# Minibinder design against the Pseudomonas phage tail assembly chaperone (TAC)

Target sequence: MSKTDHGTVDVEVGTELYTLTFNLKAVKRIEKMFGGILPAMHEVQKFSLQAVTQVIIAGAGLALKPSAMEELEEEIYRQGIISVTPPLIEYLGALLNPAAKTAEQQEAAAAADATNPKPKK

Starting binder: SKEIVREVELALTYIAFVLYMGFRRILRDILRKRGLEKTKEGKKFVDDATLAFLMILNKIDDAIISELKKILGVKDDN

Computed backbone of the complex, before any changes:
Amino acid sequence: MSKTDHGTVDVEVGTELYTLTFNLKAVKRIEKMFGGILPAMHEVQKFSLQAVTQVIIAGAGLALKPSAMEELEEEIYRQGIISVTPPLIEYLGALLNPAAKTAEQQEAAAAADATNPKPKK
Amino acid sequence: SKEIVREVELALTYIAFVLYMGFRRILRDILRKRGLEKTKEGKKFVDDATLAFLMILNKIDDAIISELKKILGVKDDN
């Protein structure tokens, strides 16, 4: 799905796929909302519905009207807050230390390099 | 003071993240050796187990913060 293994984390809510980016703009949006990446991580680890919604919005760079934000929040509630928690922890962790990769990110990068299945070999 | 409590709270958040990711890696390695890592059942098990672990870590962290508040004389607002 992502074109680069270092550039995004995807989060599925309902039928939509939200692509969260690893860039300075996303970091600044999260810092403005939460006061830092660790404060955001704290709220996500505590399963705050508002926090998971805001991290998705900030990471995807969405400009939503208040009613659209409430609709996204309600969809996450219906789907279950814990369903979005693993990718969000991964995302926030990578924002803290962009040079360090998780085992999943390292495996995905290695798999992407190895998934050129040309039968000539 | 409340500032010290908050700094410790954030340090515990980072520790929980490290433990969560480490435990997740260990579970995946265990499943990989049995050919189960890439199955739907294996991926669900890893997610469920690491989320359960995180919930336990949250309880531990809450207990630590509660004790720290007593040590520092910070009153809980109830």

Every effect described here rests on how a computer model judges the interface, so structures and outcomes alike are computed, not measured.

## The helices facing target Q45 and I89

Q: Binder Y20, on helix 1, rests on target I89, while L54, on helix 2, lies against target Q45 and F47. What do Y20R and L54S do together?

A: Predicted binding is greatly reduced. R20 reaches target P86 and I89, but S54 makes no lasting contact, and binder L51 slips off target T85. Lost hydrophobic packing is a likely cause, though the two replacements cannot be separated.

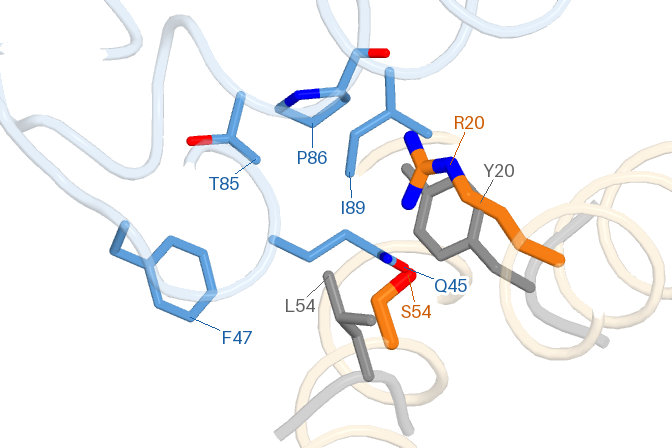
Y20R and L54S near target Q45, F47, P86 and I89, with old side chains gray, new ones orange and target residues blue. Throughout, dashed lines are the polar contacts of just the one model drawn; the text counts only contacts that most of the models share.

Q: Binder F17, on helix 1, sits against target M41, I89 and G93. How does F17Y fare?

A: The modelled interaction is about as strong as before. Y17 keeps the same partners, and binder T13 gains contact with target L38. The ring probably does the work, with the hydroxyl merely tolerated.

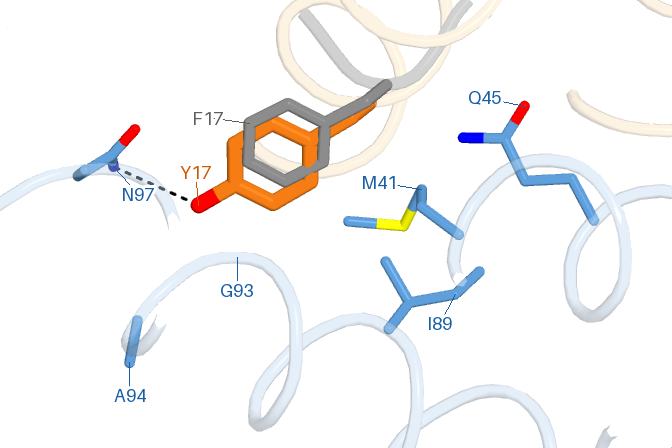
F17Y beside target M41, I89 and G93.

Q: Binder A16, on helix 1, only grazes target Q45. What follows from A16K?

A: The mutant comes out ahead in the prediction and becomes the parent, the design on which further replacements are made. K16 lies along target Q45 and hydrogen bonds to it. These gains apparently outweigh having a positive charge near target K46.

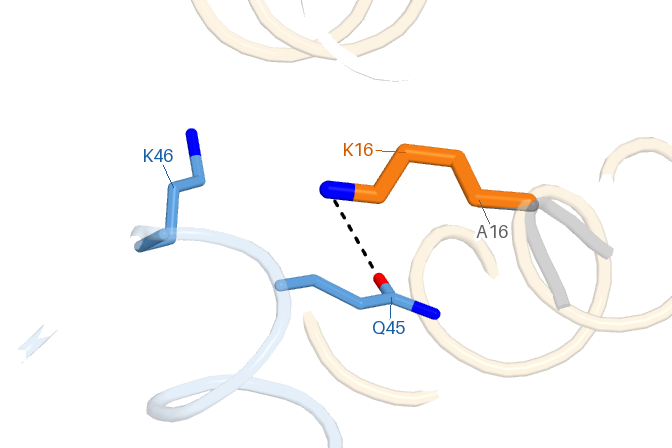
A16K with target Q45 and K46.

## Around target H42, Q45 and K46

Q: Binder D61 and D62, on helix 2, each form a salt bridge with target K46. What happens with D61E and D62E?

A: Predicted binding is essentially unchanged, and the parent stays. E61 keeps its bridge, E62 loses contact, and binder N58 now touches target K46. The bridge from position 62 seems dispensable in this setting.

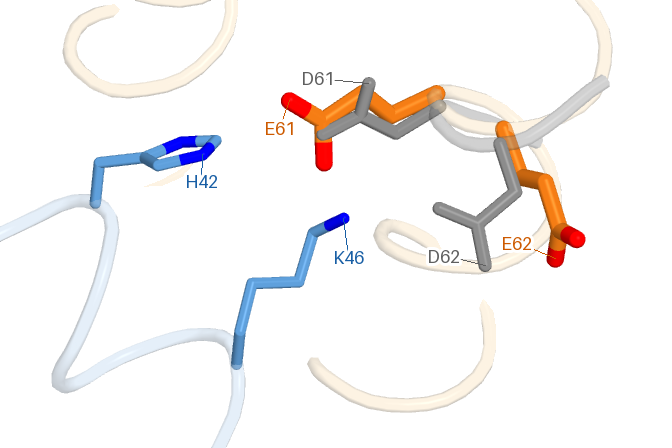
D61E and D62E near target H42 and K46.

Q: Binder T13, on helix 1, nestles against target M41 and H42, hydrogen bonds to H42 and has a backbone hydrogen bond with target Q45. D62 pairs with target K46. What about T13I with D62Y?

A: This is a much poorer predicted binder. I13 adds contact with target L38 but has no hydroxyl to bond with H42, and Y62 finds no stable partner. Since losing the D62 bridge was tolerated before, suspicion falls on T13I, although it is not tested alone.

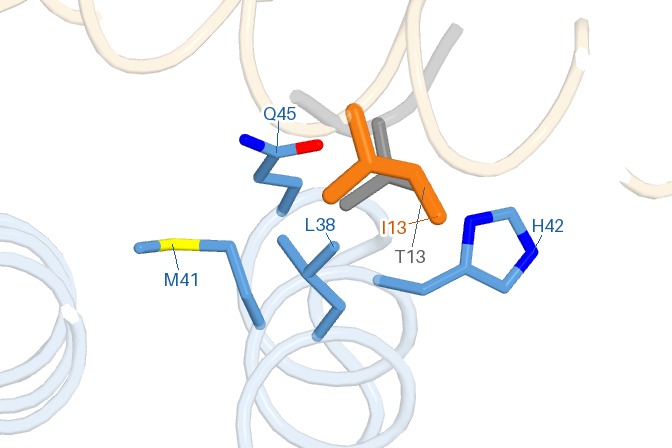
T13I among target L38, M41, H42 and Q45.

Q: Binder K16 bonds to target Q45, and Y20 leans on target I89. How do K16S and Y20M compare with the parent?

A: The modelled interaction gets weaker. M20 still meets target I89, but S16 hardly reaches target Q45. Serine probably gives back what lysine gained, and the loss of the ring at position 20 may contribute.

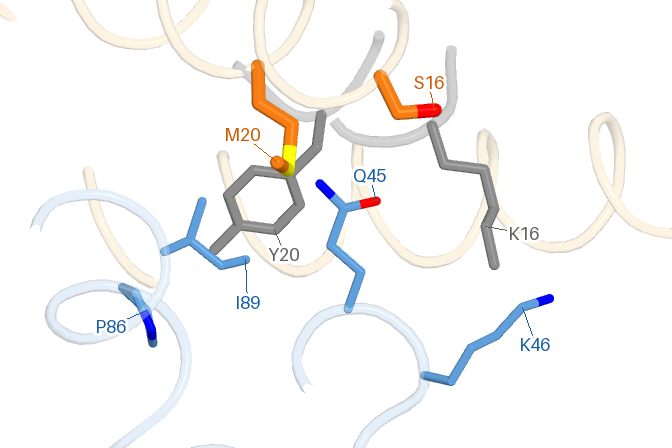
K16S and Y20M with target Q45, K46, P86 and I89.

Q: Binder T13 touches target M41 and H42, while L51, on helix 2, covers target I82, T85 and P86. What is the effect of T13Q and L51N?

A: The predicted effect is strongly negative. Q13 still bonds to target H42 but leaves M41, and binder K16 loses its hydrogen bond to target Q45. N51 bonds to the backbone of target I82 but leaves T85. Polar amides may be poor substitutes for the original packing at either site.

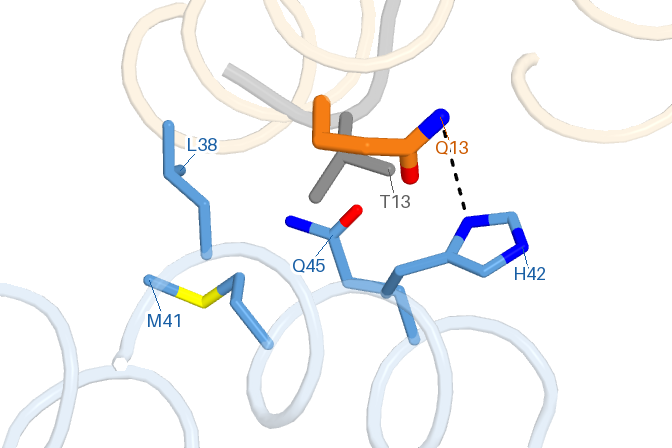
T13Q beside target L38, M41, H42 and Q45.

Q: On helix 2, binder D47 touches target P86, and N58 hydrogen bonds to the backbone of target Q45. Where do D47F and N58H leave the design?

A: It falls far behind in the prediction. The binder's new F47 meets target S83 and P86, while H58 trades the backbone bond for contact with target K46 and F47. Binder L51 loses target T85, and L54 loses target Q45. Helix 2 may sit less well, and new bonds from binder Y20 and R24 to target E90 do not appear to compensate.

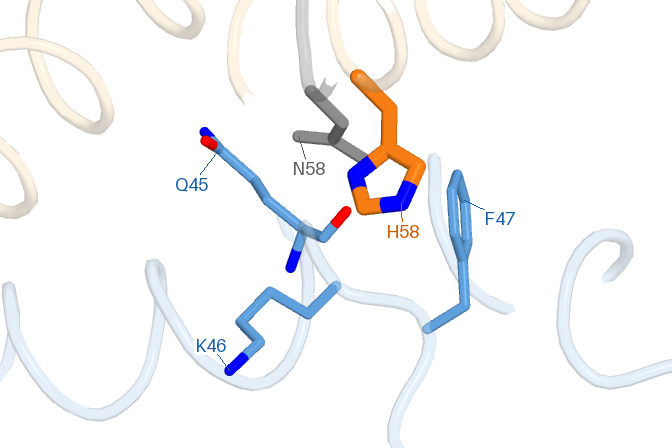
N58H with target Q45, K46 and F47.

Q: Binder R6, on helix 1, brushes target P39 and H42, and N58 holds the backbone of target Q45. What comes of R6M with N58R?

A: The modelled interaction gets much weaker. M6 has no lasting contact. R58, like histidine, lies against target K46 and F47 without the backbone bond, and binder D62 loses its salt bridge. The shared loss suggests that asparagine's short amide suits this spot, though both mutants carry a second replacement.

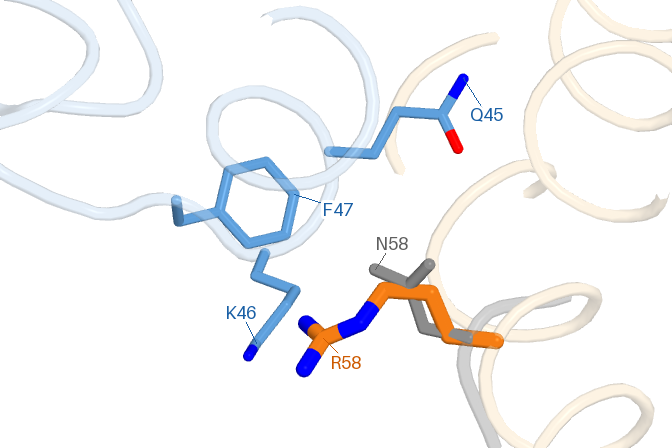
N58R with target Q45, K46 and F47.

## From target I82 and I89 across to H42

Q: Binder Y20 lies against target I89. What does Y20S do by itself?

A: Predicted binding is reduced. S20 no longer holds any contact with the target. This single replacement suggests that covering the hydrophobic I89 matters and that serine is too small for it.

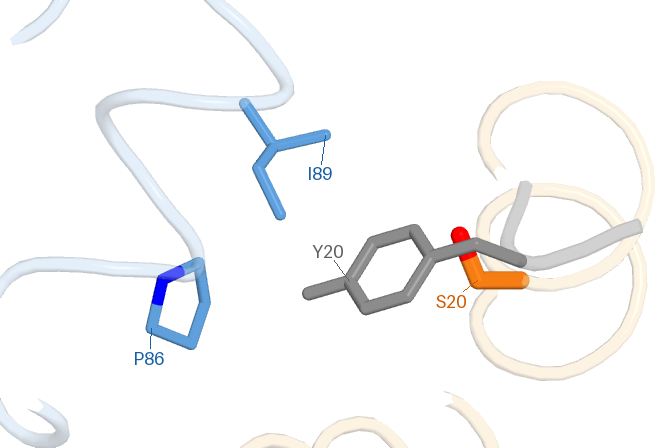
Y20S near target P86 and I89.

Q: Binder L51 covers target I82, T85 and P86, and L54 meets target Q45 and F47. How does the pair L51S and L54Y perform?

A: The mutant is a far poorer predicted binder. S51 retains only target I82. Y54 bonds to target Q45 and reaches I89 but leaves F47, while binder R24 gains a salt bridge to target E90. The new polar contacts probably cannot replace the leucines' packing.

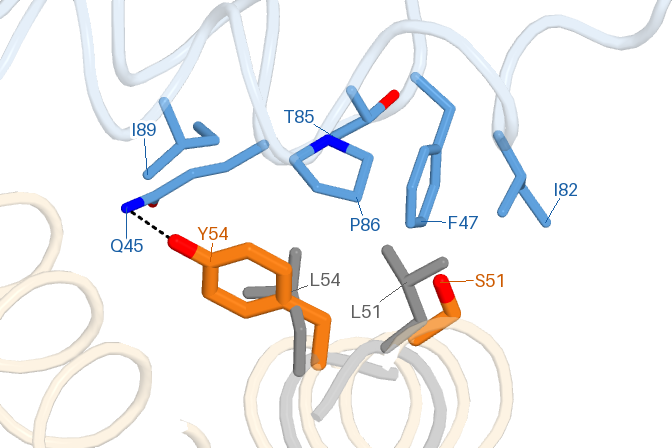
L51S and L54Y with target Q45, F47, I82, T85, P86 and I89.

Q: Binder R6 skims target P39 and H42, while K16 bonds to target Q45. What results from R6V and K16D?

A: The mutant comes out behind in the prediction. V6 has no regular partner, and D16 scarcely touches target Q45. An acid might be expected to suit the nearby target K46, but no salt bridge appears, perhaps because aspartate is too short.

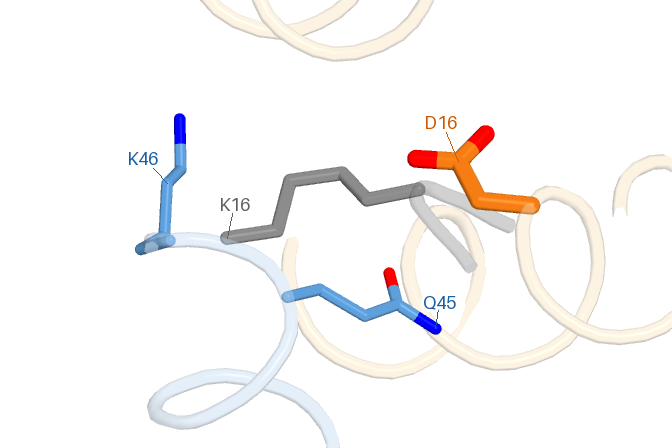
K16D near target Q45 and K46.

Q: Binder T13 contacts target M41 and H42, and Y20 contacts target I89. What is the result of T13S with Y20K?

A: Predicted binding is sharply reduced. S13 keeps the hydrogen bonds but loses target M41, which hints at a role for threonine's methyl group. K20 still touches target I89, while binder L51 shifts from target T85 and P86 toward F47. Either replacement could be responsible.

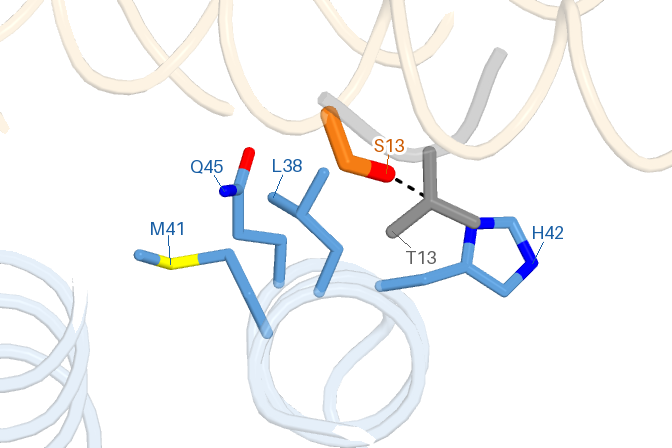
T13S among target L38, M41, H42 and Q45.

## Along both binder helices and the tail

Q: Binder F23, on helix 1, has no lasting contact with the target. What does F23L do?

A: The predicted effect is about neutral, so the parent is kept. L23 also stays clear of the target, which probably explains why it makes little difference.

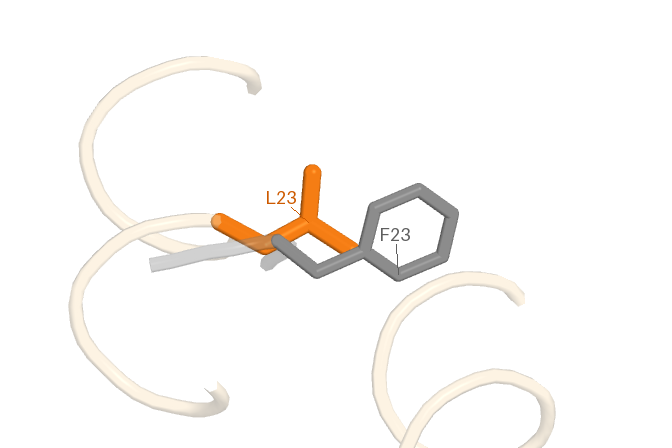
F23L, with no target residue close enough to draw.

Q: Binder L51 rests on target I82, T85 and P86, and D61 pairs with target K46. How do L51I and D61A turn out?

A: Predicted binding is improved, and this mutant becomes the parent. I51 keeps leucine's partners and adds target F47, while A61 gives up the salt bridge. Binder K16 also no longer sits near target K46, but that shift occurs in poorer mutants too. A better fit of the branched isoleucine is plausible, although neither replacement is isolated.

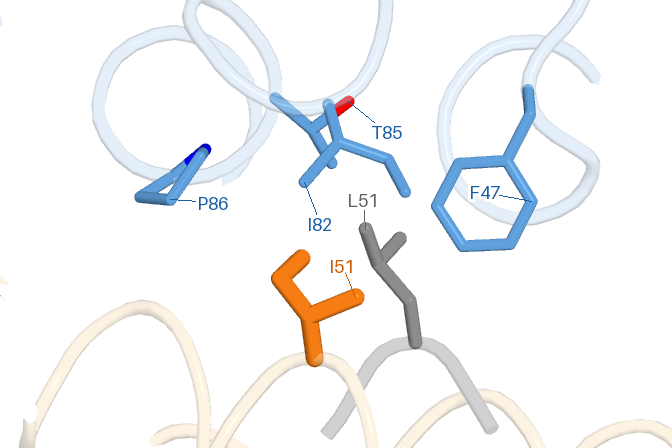
L51I against target F47, I82, T85 and P86.

Q: Binder Y20 touches target I89, whereas F53, on helix 2, has no regular target partner. What about Y20F with F53L?

A: The mutant is roughly level with the parent in the prediction and is not kept. F20 covers target P86 and I89, binder M21 gains contact with target E90, and L53 stays out of the interface. Position 20 appears to use its ring more than its hydroxyl.

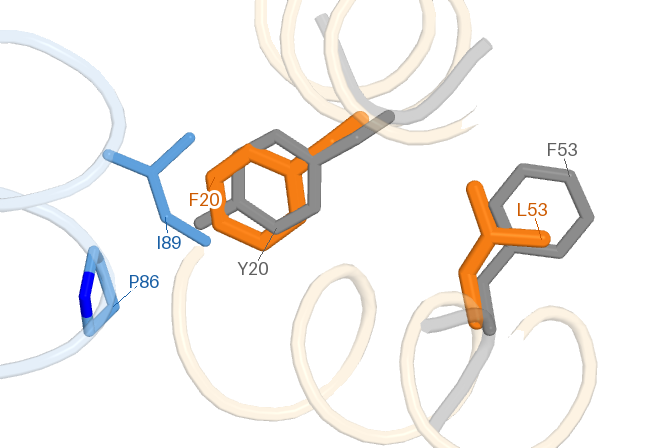
Y20F and F53L, with target P86 and I89.

Q: Neither binder D29, on helix 1, nor D48, on helix 2, holds a contact with the target. What follows from D29P and D48I?

A: Predicted binding is much the same, and the parent stays. Neither new residue engages the target. Proline usually strains a helix, so this result should not be read as evidence that the fold is equally stable.

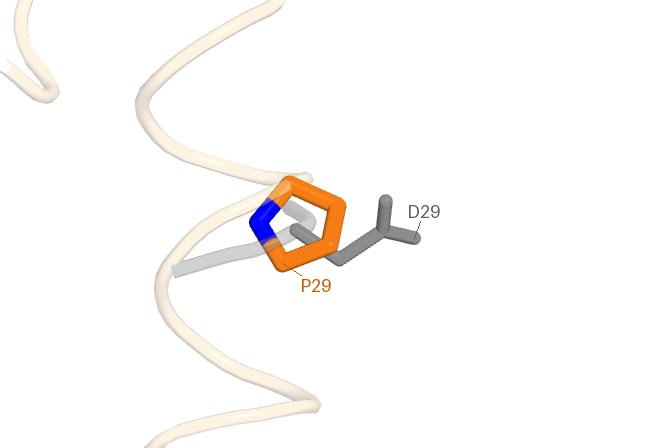
D29P, with no target residue near enough to show.

Q: Binder K75 lies in the loop at the chain's end, without a stable target contact. How does K75P fare?

A: The modelled interaction hardly changes, and the replacement is dropped. P75 likewise makes no lasting contact, so this part of the tail probably contributes little.

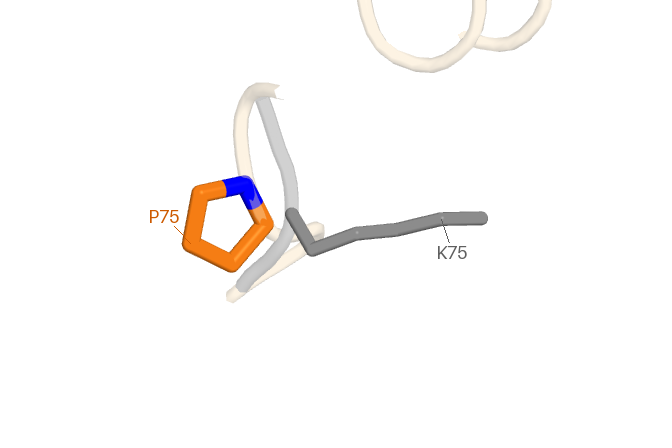
K75P, with no target residue in drawing range.

Q: Binder K16 bonds to target Q45, and D47 touches target P86. What do K16N and D47E do?

A: The predicted effect is negative. N16 only grazes target Q45, and E47 loses target P86. Asparagine seems to lack lysine's reach, as serine and aspartate did, though the replacement at 47 may share the cost.

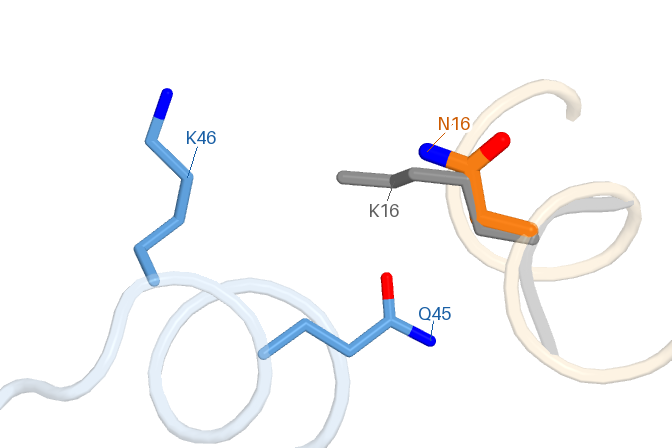
K16N near target Q45 and K46.

## The resulting interface

The best design carries A16K, L51I and D61A. It is a better predicted binder than the start, and its interface is modelled with confidence.

Final binder: SKEIVREVELALTYIKFVLYMGFRRILRDILRKRGLEKTKEGKKFVDDATIAFLMILNKIADAIISELKKILGVKDDN

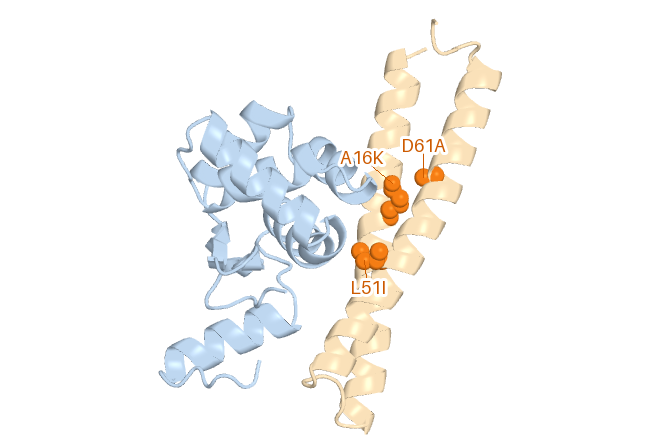
The final complex, with the target pale blue, the binder pale orange and side chains that differ from the start as orange spheres.

## What the predictions favor against TAC

On binder helix 1, the predictions favor threonine at 13, which both touches target M41 and bonds to H42, and a long side chain at 16, where lysine reaches target Q45. Aromatic rings suit positions 17 and 20 over target I89, with phenylalanine and tyrosine about equal. Binder E9, L10, Y14 and R28 also contact the target, but are never varied.

On helix 2, they favor isoleucine at 51 against target F47, I82, T85 and P86, leucine at 54 against target Q45 and F47, and asparagine at 58 for the backbone of target Q45. Binder M55, also on target F47, is untested. Much of this evidence comes from paired replacements, so individual roles remain inferences.

The predictions argue against short side chains at binder 16 and 20, polar ones at 51 and 54, bulky ones at 58, and replacing T13. An individual salt bridge to target K46 appears expendable, and replacements away from the interface offer little. Against this target, they favor close hydrophobic packing combined with well-placed hydrogen bonds to H42 and Q45.